# Nanobody mutants against leucyl/phenylalanyl-tRNA--protein transferase

The target is bacterial leucyl/phenylalanyl-tRNA--protein transferase: MPAAESATEEGLVAIGGALTVPRLREAYSRGLFPWSARPVTWWSPDPRAVFPLDGLRVSRRLAQKIRQQRYRVSVDEAFPAVIEACASQPRQGETTWITQPFQKAYAELHQAGAAHSLEIWGEDGSLVGGVYGVATGACFSGESMFHRRPDASKLALYHLVERLREKGFQLFDAQVLNPFTEQMGAVEISRSQFLALLRRAIAVDAGF

The starting nanobody, numbered sequentially like the target, is: EVQLVESGGGLVQAGGSLRLSCVASGIITRDSVLAWYRQPPGNERDWVATIWRDILEYADSVKGRFTVSRDNAKNTLYLQMNSLEPEDTATYYCWDLLKEIWGQGTLVTVSS

Computed backbone of the complex, before any changes:
Amino acid sequence: MPAAESATEEGLVAIGGALTVPRLREAYSRGLFPWSARPVTWWSPDPRAVFPLDGLRVSRRLAQKIRQQRYRVSVDEAFPAVIEACASQPRQGETTWITQPFQKAYAELHQAGAAHSLEIWGEDGSLVGGVYGVATGACFSGESMFHRRPDASKLALYHLVERLREKGFQLFDAQVLNPFTEQMGAVEISRSQFLALLRRAIAVDAGF
Amino acid sequence: EVQLVESGGGLVQAGGSLRLSCVASGIITRDSVLAWYRQPPGNERDWVATIWRDILEYADSVKGRFTVSRDNAKNTLYLQMNSLEPEDTATYYCWDLLKEIWGQGTLVTVSS
């Protein structure tokens, strides 16, 4: 794997290779993540988005829903359903980047204990929101989230941050900034700052 | 708006050769990420080859038979296809990864 610092202006580091458990573990430990499967492309953007673990923005409306607890939270109960729901969300233009080869690769990473999901269940037992990502030492790389009810992805993100804090995680990688993550408190830092934080975080096994 | 236009498709007998071209209306540089995909009849679009800087990547099914190249002065991507097999029958598309732009496709038919 080339160094993350060798990325193009757009953040592209490498093309090729396979989406295997060992390669995915190596990539995340080096601050790389894949975006496509055919061909596989590997990225390290500058700037890089992160969530401050103590700075998640919780609106008054979201805080009320958290207090009401008209939902159930679980971890790793339905990883295939979570990643499939993320893949099937409406997208502008083309099909999802979370293709079948991606889902297979991340299911294997989940079976190996490195990829995890958090689920939001409605009172009727339906899956209404969730998030999945990859744990590398004390770094959690959030890959994608979905909602089927208002605010369910925000609930998933809130409870994910609470779990990361409880488990002693040090870095929450959001990869690239978008309007949703910015609204929830994600910020951009330089690639060099991110990689310095990552090196410290991967030296600690937090245990998702 | 940038456009990609493929040409060079046609009917060829198994064992034959064909060269596809893809002309871009915009500028191609060594940092452009350009690829060939193909869509066999009744199937999904599948990756064939990619060129970026000095990196050439090929799908296993075409390694040793197909060669991707480019001429940046002509804003053109090429696919040289040798030892063609009936399974290579497909509509071939060029793709600019960073601009997320597809061409319109050129049909290649390989008869046995």

All structures and binding outcomes described here come from computation, not from experimental measurement.

## 1. Thr50 to Asp and Leu97 to Ile

Mutating the nanobody's Thr50 to Asp and Leu97 to Ile is predicted to diminish binding sharply, so the starting design stays. Thr50, in CDR2, lies against target Ile15 and Pro39, and Leu97, in CDR3, against target Trp43. The mutant has no reliable modelled placement. A charge beside nonpolar residues may be costly, but the two mutations cannot be judged separately.

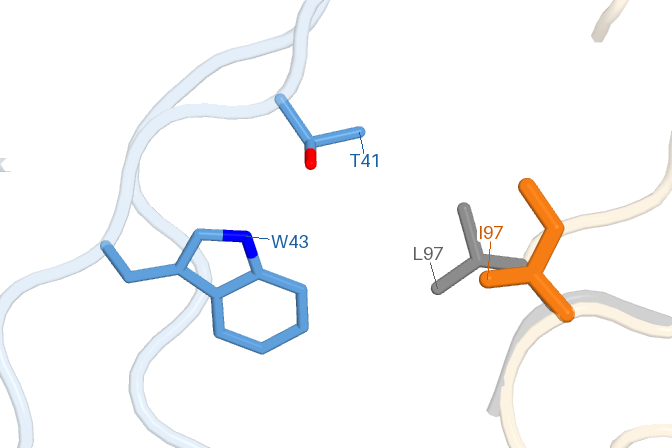
Leu97 to Ile, laid onto the earlier design's pose near target Thr41 and Trp43, with the old side chain gray, the new one orange and target residues blue. Throughout, dashed lines are the polar contacts of just the one model drawn; only those that persist from model to model count as bonds in the text.

## 2. Val33 to Ile and Glu57 to Pro

With Val33 changed to Ile and Glu57 to Pro, the nanobody is a much poorer predicted binder than the start. Val33, in CDR1, contacts target Ile15, while Glu57, in CDR2, rests on target Gly16. No trustworthy complex emerges, and both mutations are dropped. Isoleucine adds bulk and proline restricts the backbone, so either could be responsible.

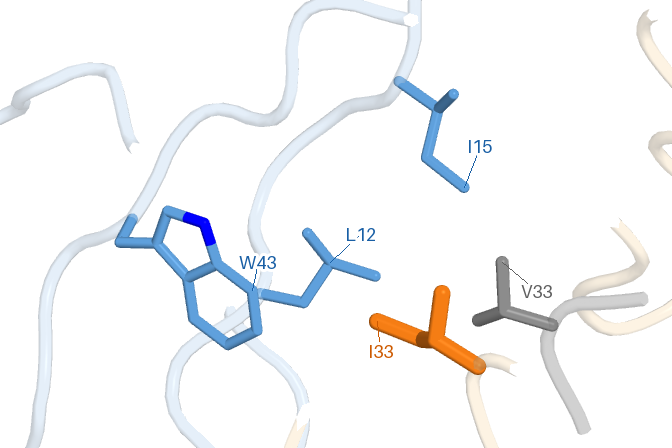
Val33 to Ile, with target Leu12, Ile15 and Trp43.

## 3. Arg53 to His and Glu57 to Thr

Changing Arg53 to His and Glu57 to Thr is predicted to diminish binding greatly, and the start remains the best design so far. Arg53, in CDR2, only grazes target Thr8. Both replacements shorten a side chain and largely or wholly remove its charge, but the mutant's position is too uncertain to show which matters.

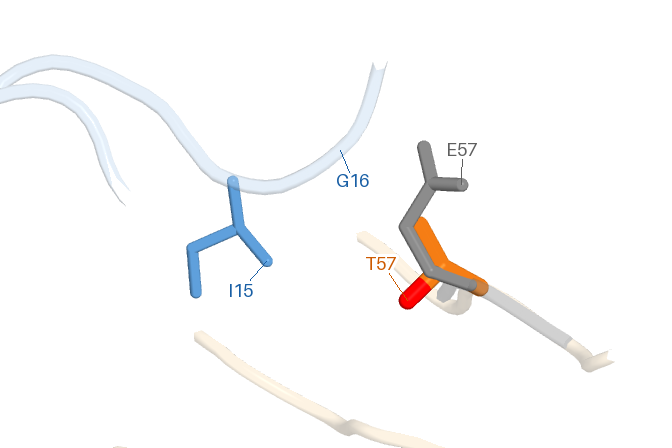
Glu57 to Thr, with target Ile15 and Gly16.

## 4. Glu57 to Trp

Glu57 to Trp alone gives a far poorer predicted binder, with no dependable pose, and is discarded. Glutamate sits against target Gly16, where the surface is essentially backbone. Its flexible, charged side chain may suit that spot in a way that a broad, rigid ring does not.

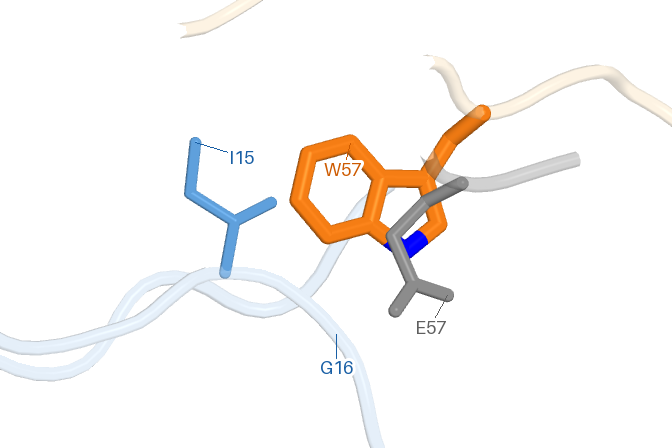
Glu57 to Trp, with target Ile15 and Gly16.

## 5. Glu57 to Gly and Leu97 to Ala

Together, Glu57 to Gly and Leu97 to Ala are predicted to diminish binding steeply, leaving the start in place. They strip away side chains that meet target Gly16 and Trp43, and the mutant cannot be placed with confidence. Lost packing is a plausible cause, though neither mutation is isolated.

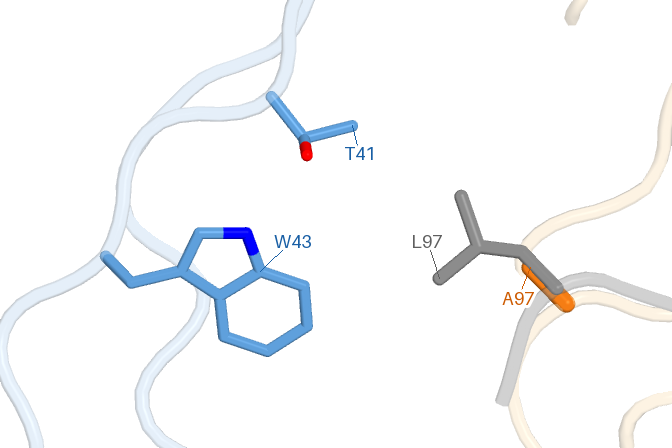
Leu97 to Ala, laid onto the earlier design's pose near target Thr41 and Trp43.

## 6. Val33 to Ala

Val33 to Ala is predicted to boost binding, and this mutant becomes the best design so far. Where valine presses on target Ile15, alanine only brushes Ile15 and Leu12. Meanwhile the nanobody's Leu98, in CDR3, gains contact with target Leu12. The smaller side chain may let neighboring residues settle more closely onto this hydrophobic patch.

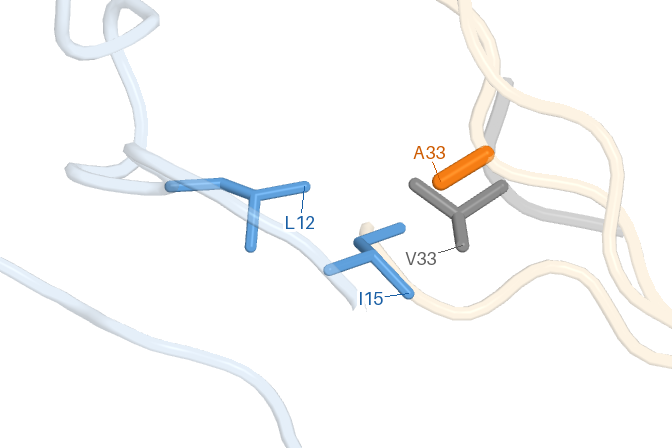
Val33 to Ala, with target Leu12 and Ile15.

## 7. Arg53 to Thr

Arg53 to Thr, made on the Ala33 design, yields a poorer predicted binder and is not kept. Arginine lightly touches target Ser6 and Thr8, whereas threonine holds no consistent contact. The shorter side chain probably cannot reach them.

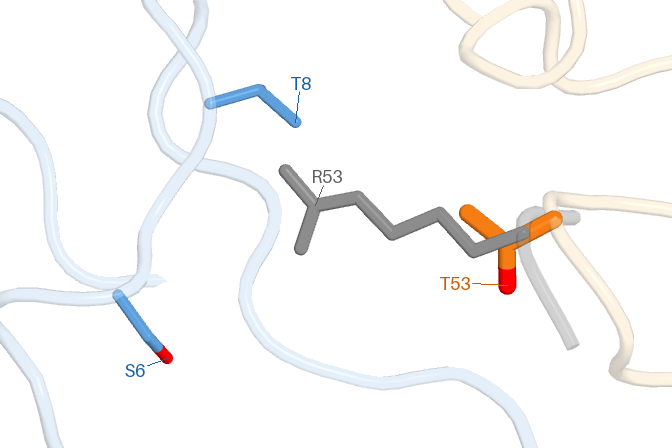
Arg53 to Thr, with target Ser6 and Thr8.

## 8. Arg53 to Leu

Replacing Arg53 with Leu is predicted to diminish binding relative to the Ala33 design, so arginine stays. Like threonine, leucine loses the faint contacts with target Ser6 and Thr8. These polar residues seem to favor a long side chain that can donate hydrogen bonds.

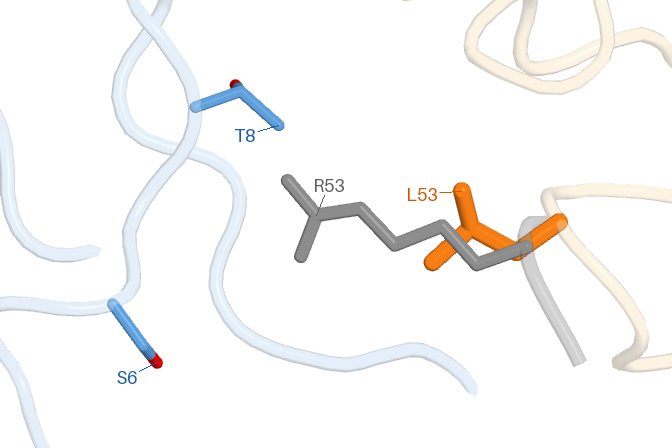
Arg53 to Leu, with target Ser6 and Thr8.

## 9. Leu98 to Arg

The Leu98 to Arg mutant is a much poorer predicted binder than the best design so far and is set aside. Leucine nestles against target Glu10, Leu12 and Trp43. Arginine forms a salt bridge with Glu10 but gives up the other two, and the nanobody's Leu97 also loses Trp43. The ion pair apparently cannot repay the lost hydrophobic packing.

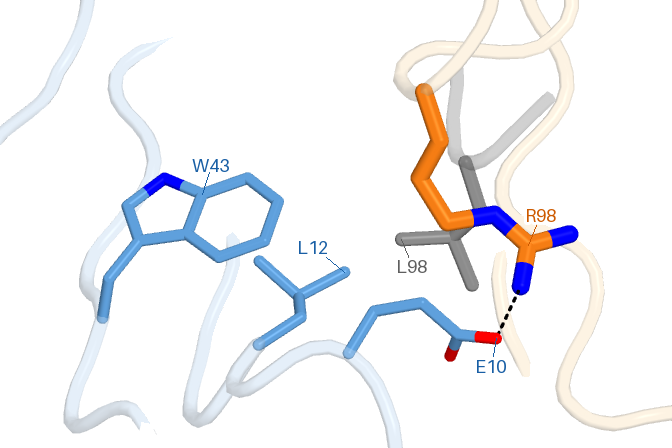
Leu98 to Arg, with target Glu10, Leu12 and Trp43.

## 10. Ile55 to Gly and Leu97 to Pro

Pairing Ile55 to Gly with Leu97 to Pro is predicted to diminish binding severely, and neither is carried forward. Ile55, in CDR2, skims target Ile15, and Leu97 leans on target Trp43. The mutant finds no convincing pose. Glycine loosens a backbone and proline constrains it, so either loop could be disturbed.

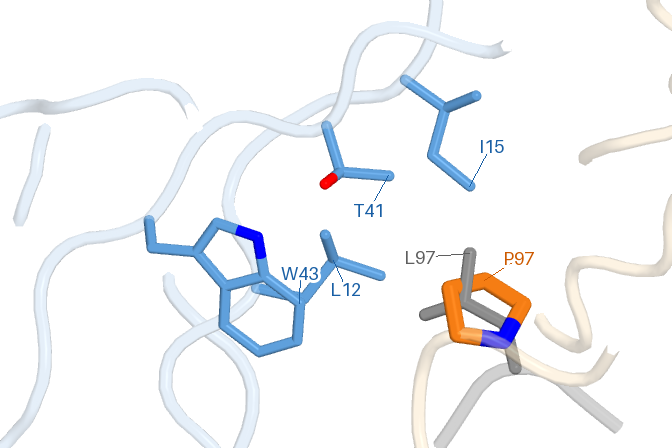
Leu97 to Pro, with target Leu12, Ile15, Thr41 and Trp43.

## 11. Thr50 to Tyr and Glu100 to Leu

Thr50 to Tyr combined with Glu100 to Leu makes a far poorer predicted binder, so the Ala33 design stands. Thr50 contacts target Ile15, while Glu100, in CDR3, has no regular partner on the target. The modelled complex becomes unreliable. Tyrosine may crowd Ile15, although an indirect effect of losing Glu100 is also possible.

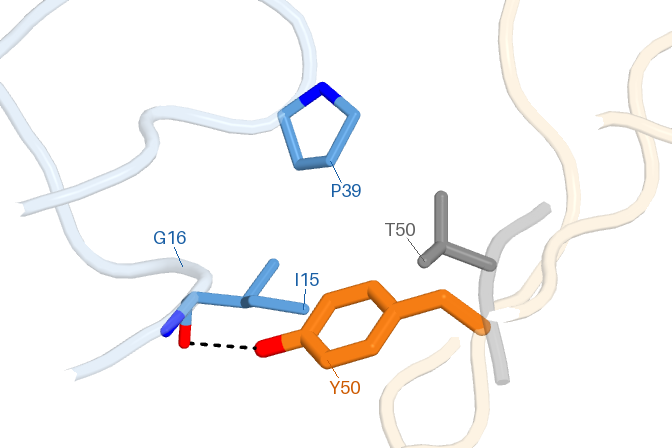
Thr50 to Tyr, with target Ile15, Gly16 and Pro39.

## 12. Leu97 to Val

On its own, Leu97 to Val is predicted to diminish binding greatly and is dropped. Leucine reaches target Trp43, but valine keeps no stable contact. Being hydrophobic is evidently not enough here: valine is shorter and branches next to the backbone, which probably leaves it out of reach.

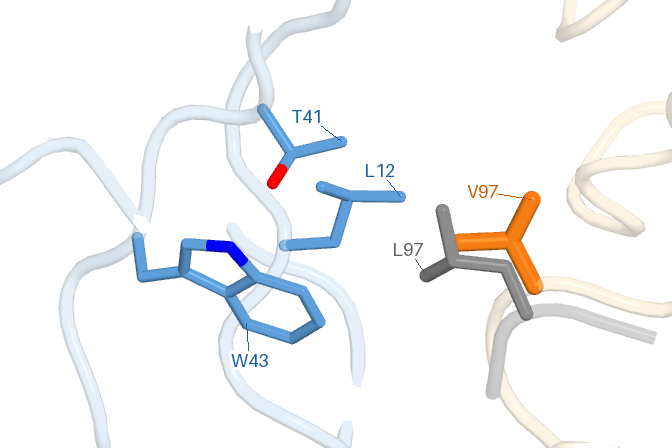
Leu97 to Val, with target Leu12, Thr41 and Trp43.

## 13. Trp52 to Phe

Trp52 to Phe gives a better predicted binder and joins Ala33 in the best design so far. Both rings at this CDR2 position cover target Thr8, Leu12, Val13, Ala14 and Ile15, so the gains lie elsewhere. The nanobody's Asp31 now meets target Thr8, Arg53 hydrogen-bonds to the backbone of target Ser6, and Ile55 contacts target Ala14. The smaller ring may allow a closer approach.

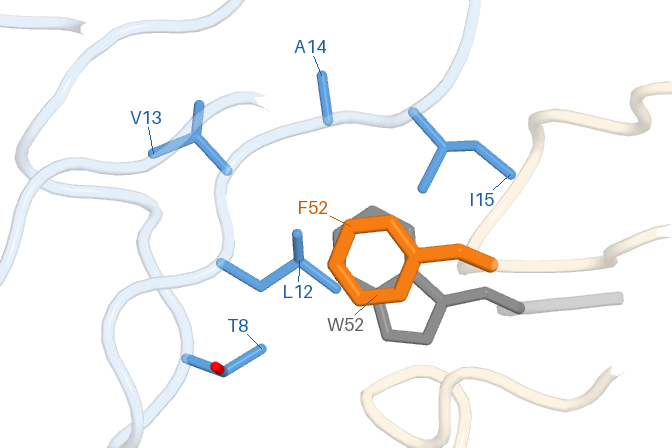
Trp52 to Phe, with target Thr8, Leu12, Val13, Ala14 and Ile15.

## 14. Leu98 to Lys

Introducing Leu98 to Lys into the Ala33 and Phe52 design is predicted to diminish binding sharply, so leucine is retained. Like arginine, lysine forms a salt bridge with target Glu10 while abandoning Leu12 and Trp43. The nanobody's Ile55 also loses target Ala14 and Ile15, suggesting that the disturbance spreads to CDR2.

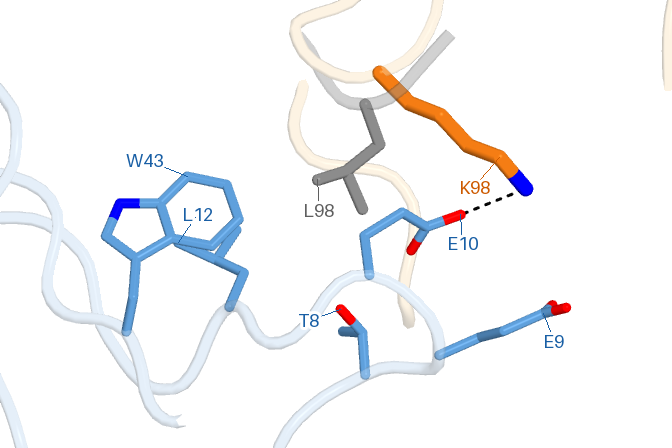
Leu98 to Lys, with target Thr8, Glu9, Glu10, Leu12 and Trp43.

## 15. Leu98 to His

Leu98 to His produces a poorer predicted binder than the best design so far and is not adopted. Histidine touches target Thr8, Glu10 and Leu12 and hydrogen-bonds to Glu10, but misses Trp43. Keeping Leu12 may explain why the setback is milder than with arginine or lysine. All three replacements lose Trp43.

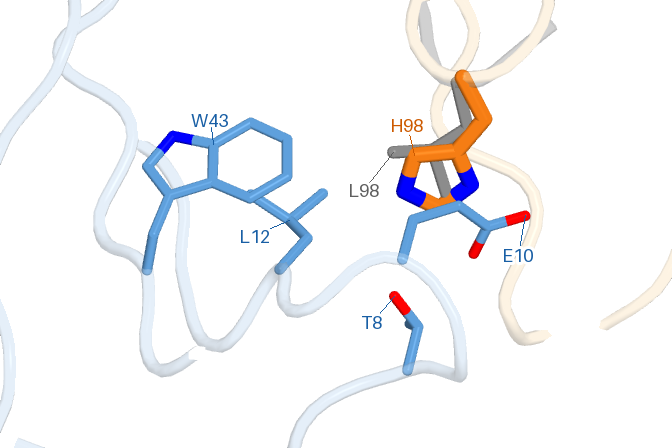
Leu98 to His, with target Thr8, Glu10, Leu12 and Trp43.

## 16. Ile55 to Thr and Leu97 to Met

Ile55 to Thr together with Leu97 to Met is predicted to boost binding, and both are kept. Thr55 holds on to target Ile15 but releases Ala14. Met97 lies against target Thr41 instead of Trp43, and the nanobody's Thr50 regains target Pro39. Methionine's flexible length may preserve the reach that valine lacks, but the gain cannot be assigned to either mutation alone.

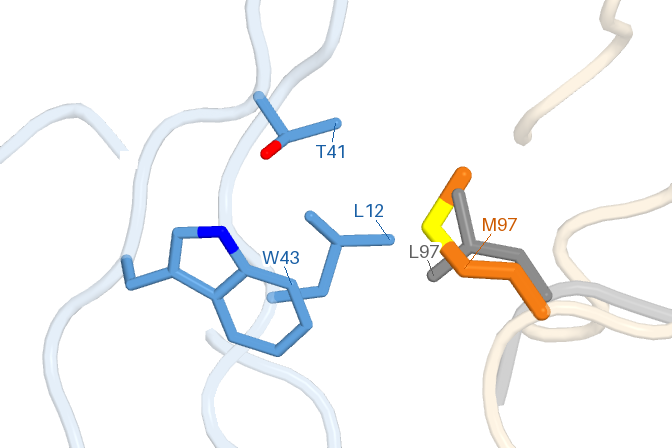
Leu97 to Met, with target Leu12, Thr41 and Trp43.

## The final design and the target's preferences

The overall best design carries Val33 to Ala, Trp52 to Phe, Ile55 to Thr and Leu97 to Met. It is a far better predicted binder than the start, with a confidently modelled interface.

Its sequence is: EVQLVESGGGLVQAGGSLRLSCVASGIITRDSALAWYRQPPGNERDWVATIFRDTLEYADSVKGRFTVSRDNAKNTLYLQMNSLEPEDTATYYCWDMLKEIWGQGTLVTVSS

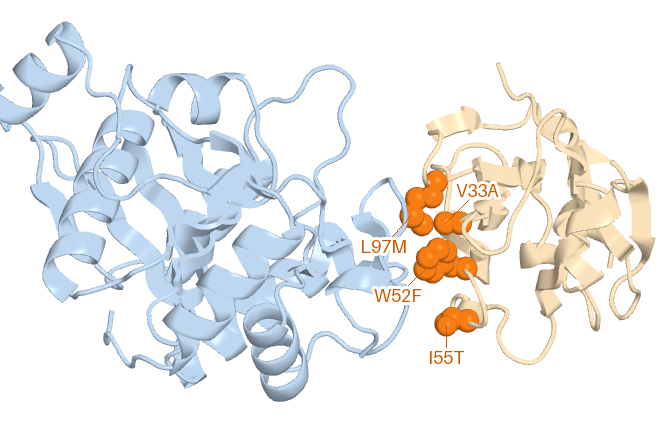
The whole final complex, with the target pale blue, the nanobody pale orange and side chains that differ from the start as orange spheres.

The predictions favor compact, largely nonpolar packing on the target strand from Leu12 to Ile15. Nanobody Phe52 spans it, Thr50 and Thr55 contact Ile15, and position 33 does better with alanine than valine. In CDR3, they favor leucine at 98, meeting target Leu12 and Trp43, and a long hydrophobic side chain at 97, either leucine or, alongside Thr55, methionine.

Around this core, the predictions favor keeping nanobody Arg53, which bonds to the backbone of target Ser6, and Glu57, which rests on target Ile15, Gly16 and Pro39. In the framework, Asp46 forms a salt bridge with target Arg38, and Trp47 lies on Arg38 and Pro39, though neither is tested by mutation.

The predictions disfavor shortening Arg53, placing tryptophan at 57 or valine at 97, and trading Leu98's hydrophobic contacts for a polar bond to target Glu10. Aspartate and tyrosine at 50 are also suspect, but appear only in double mutants.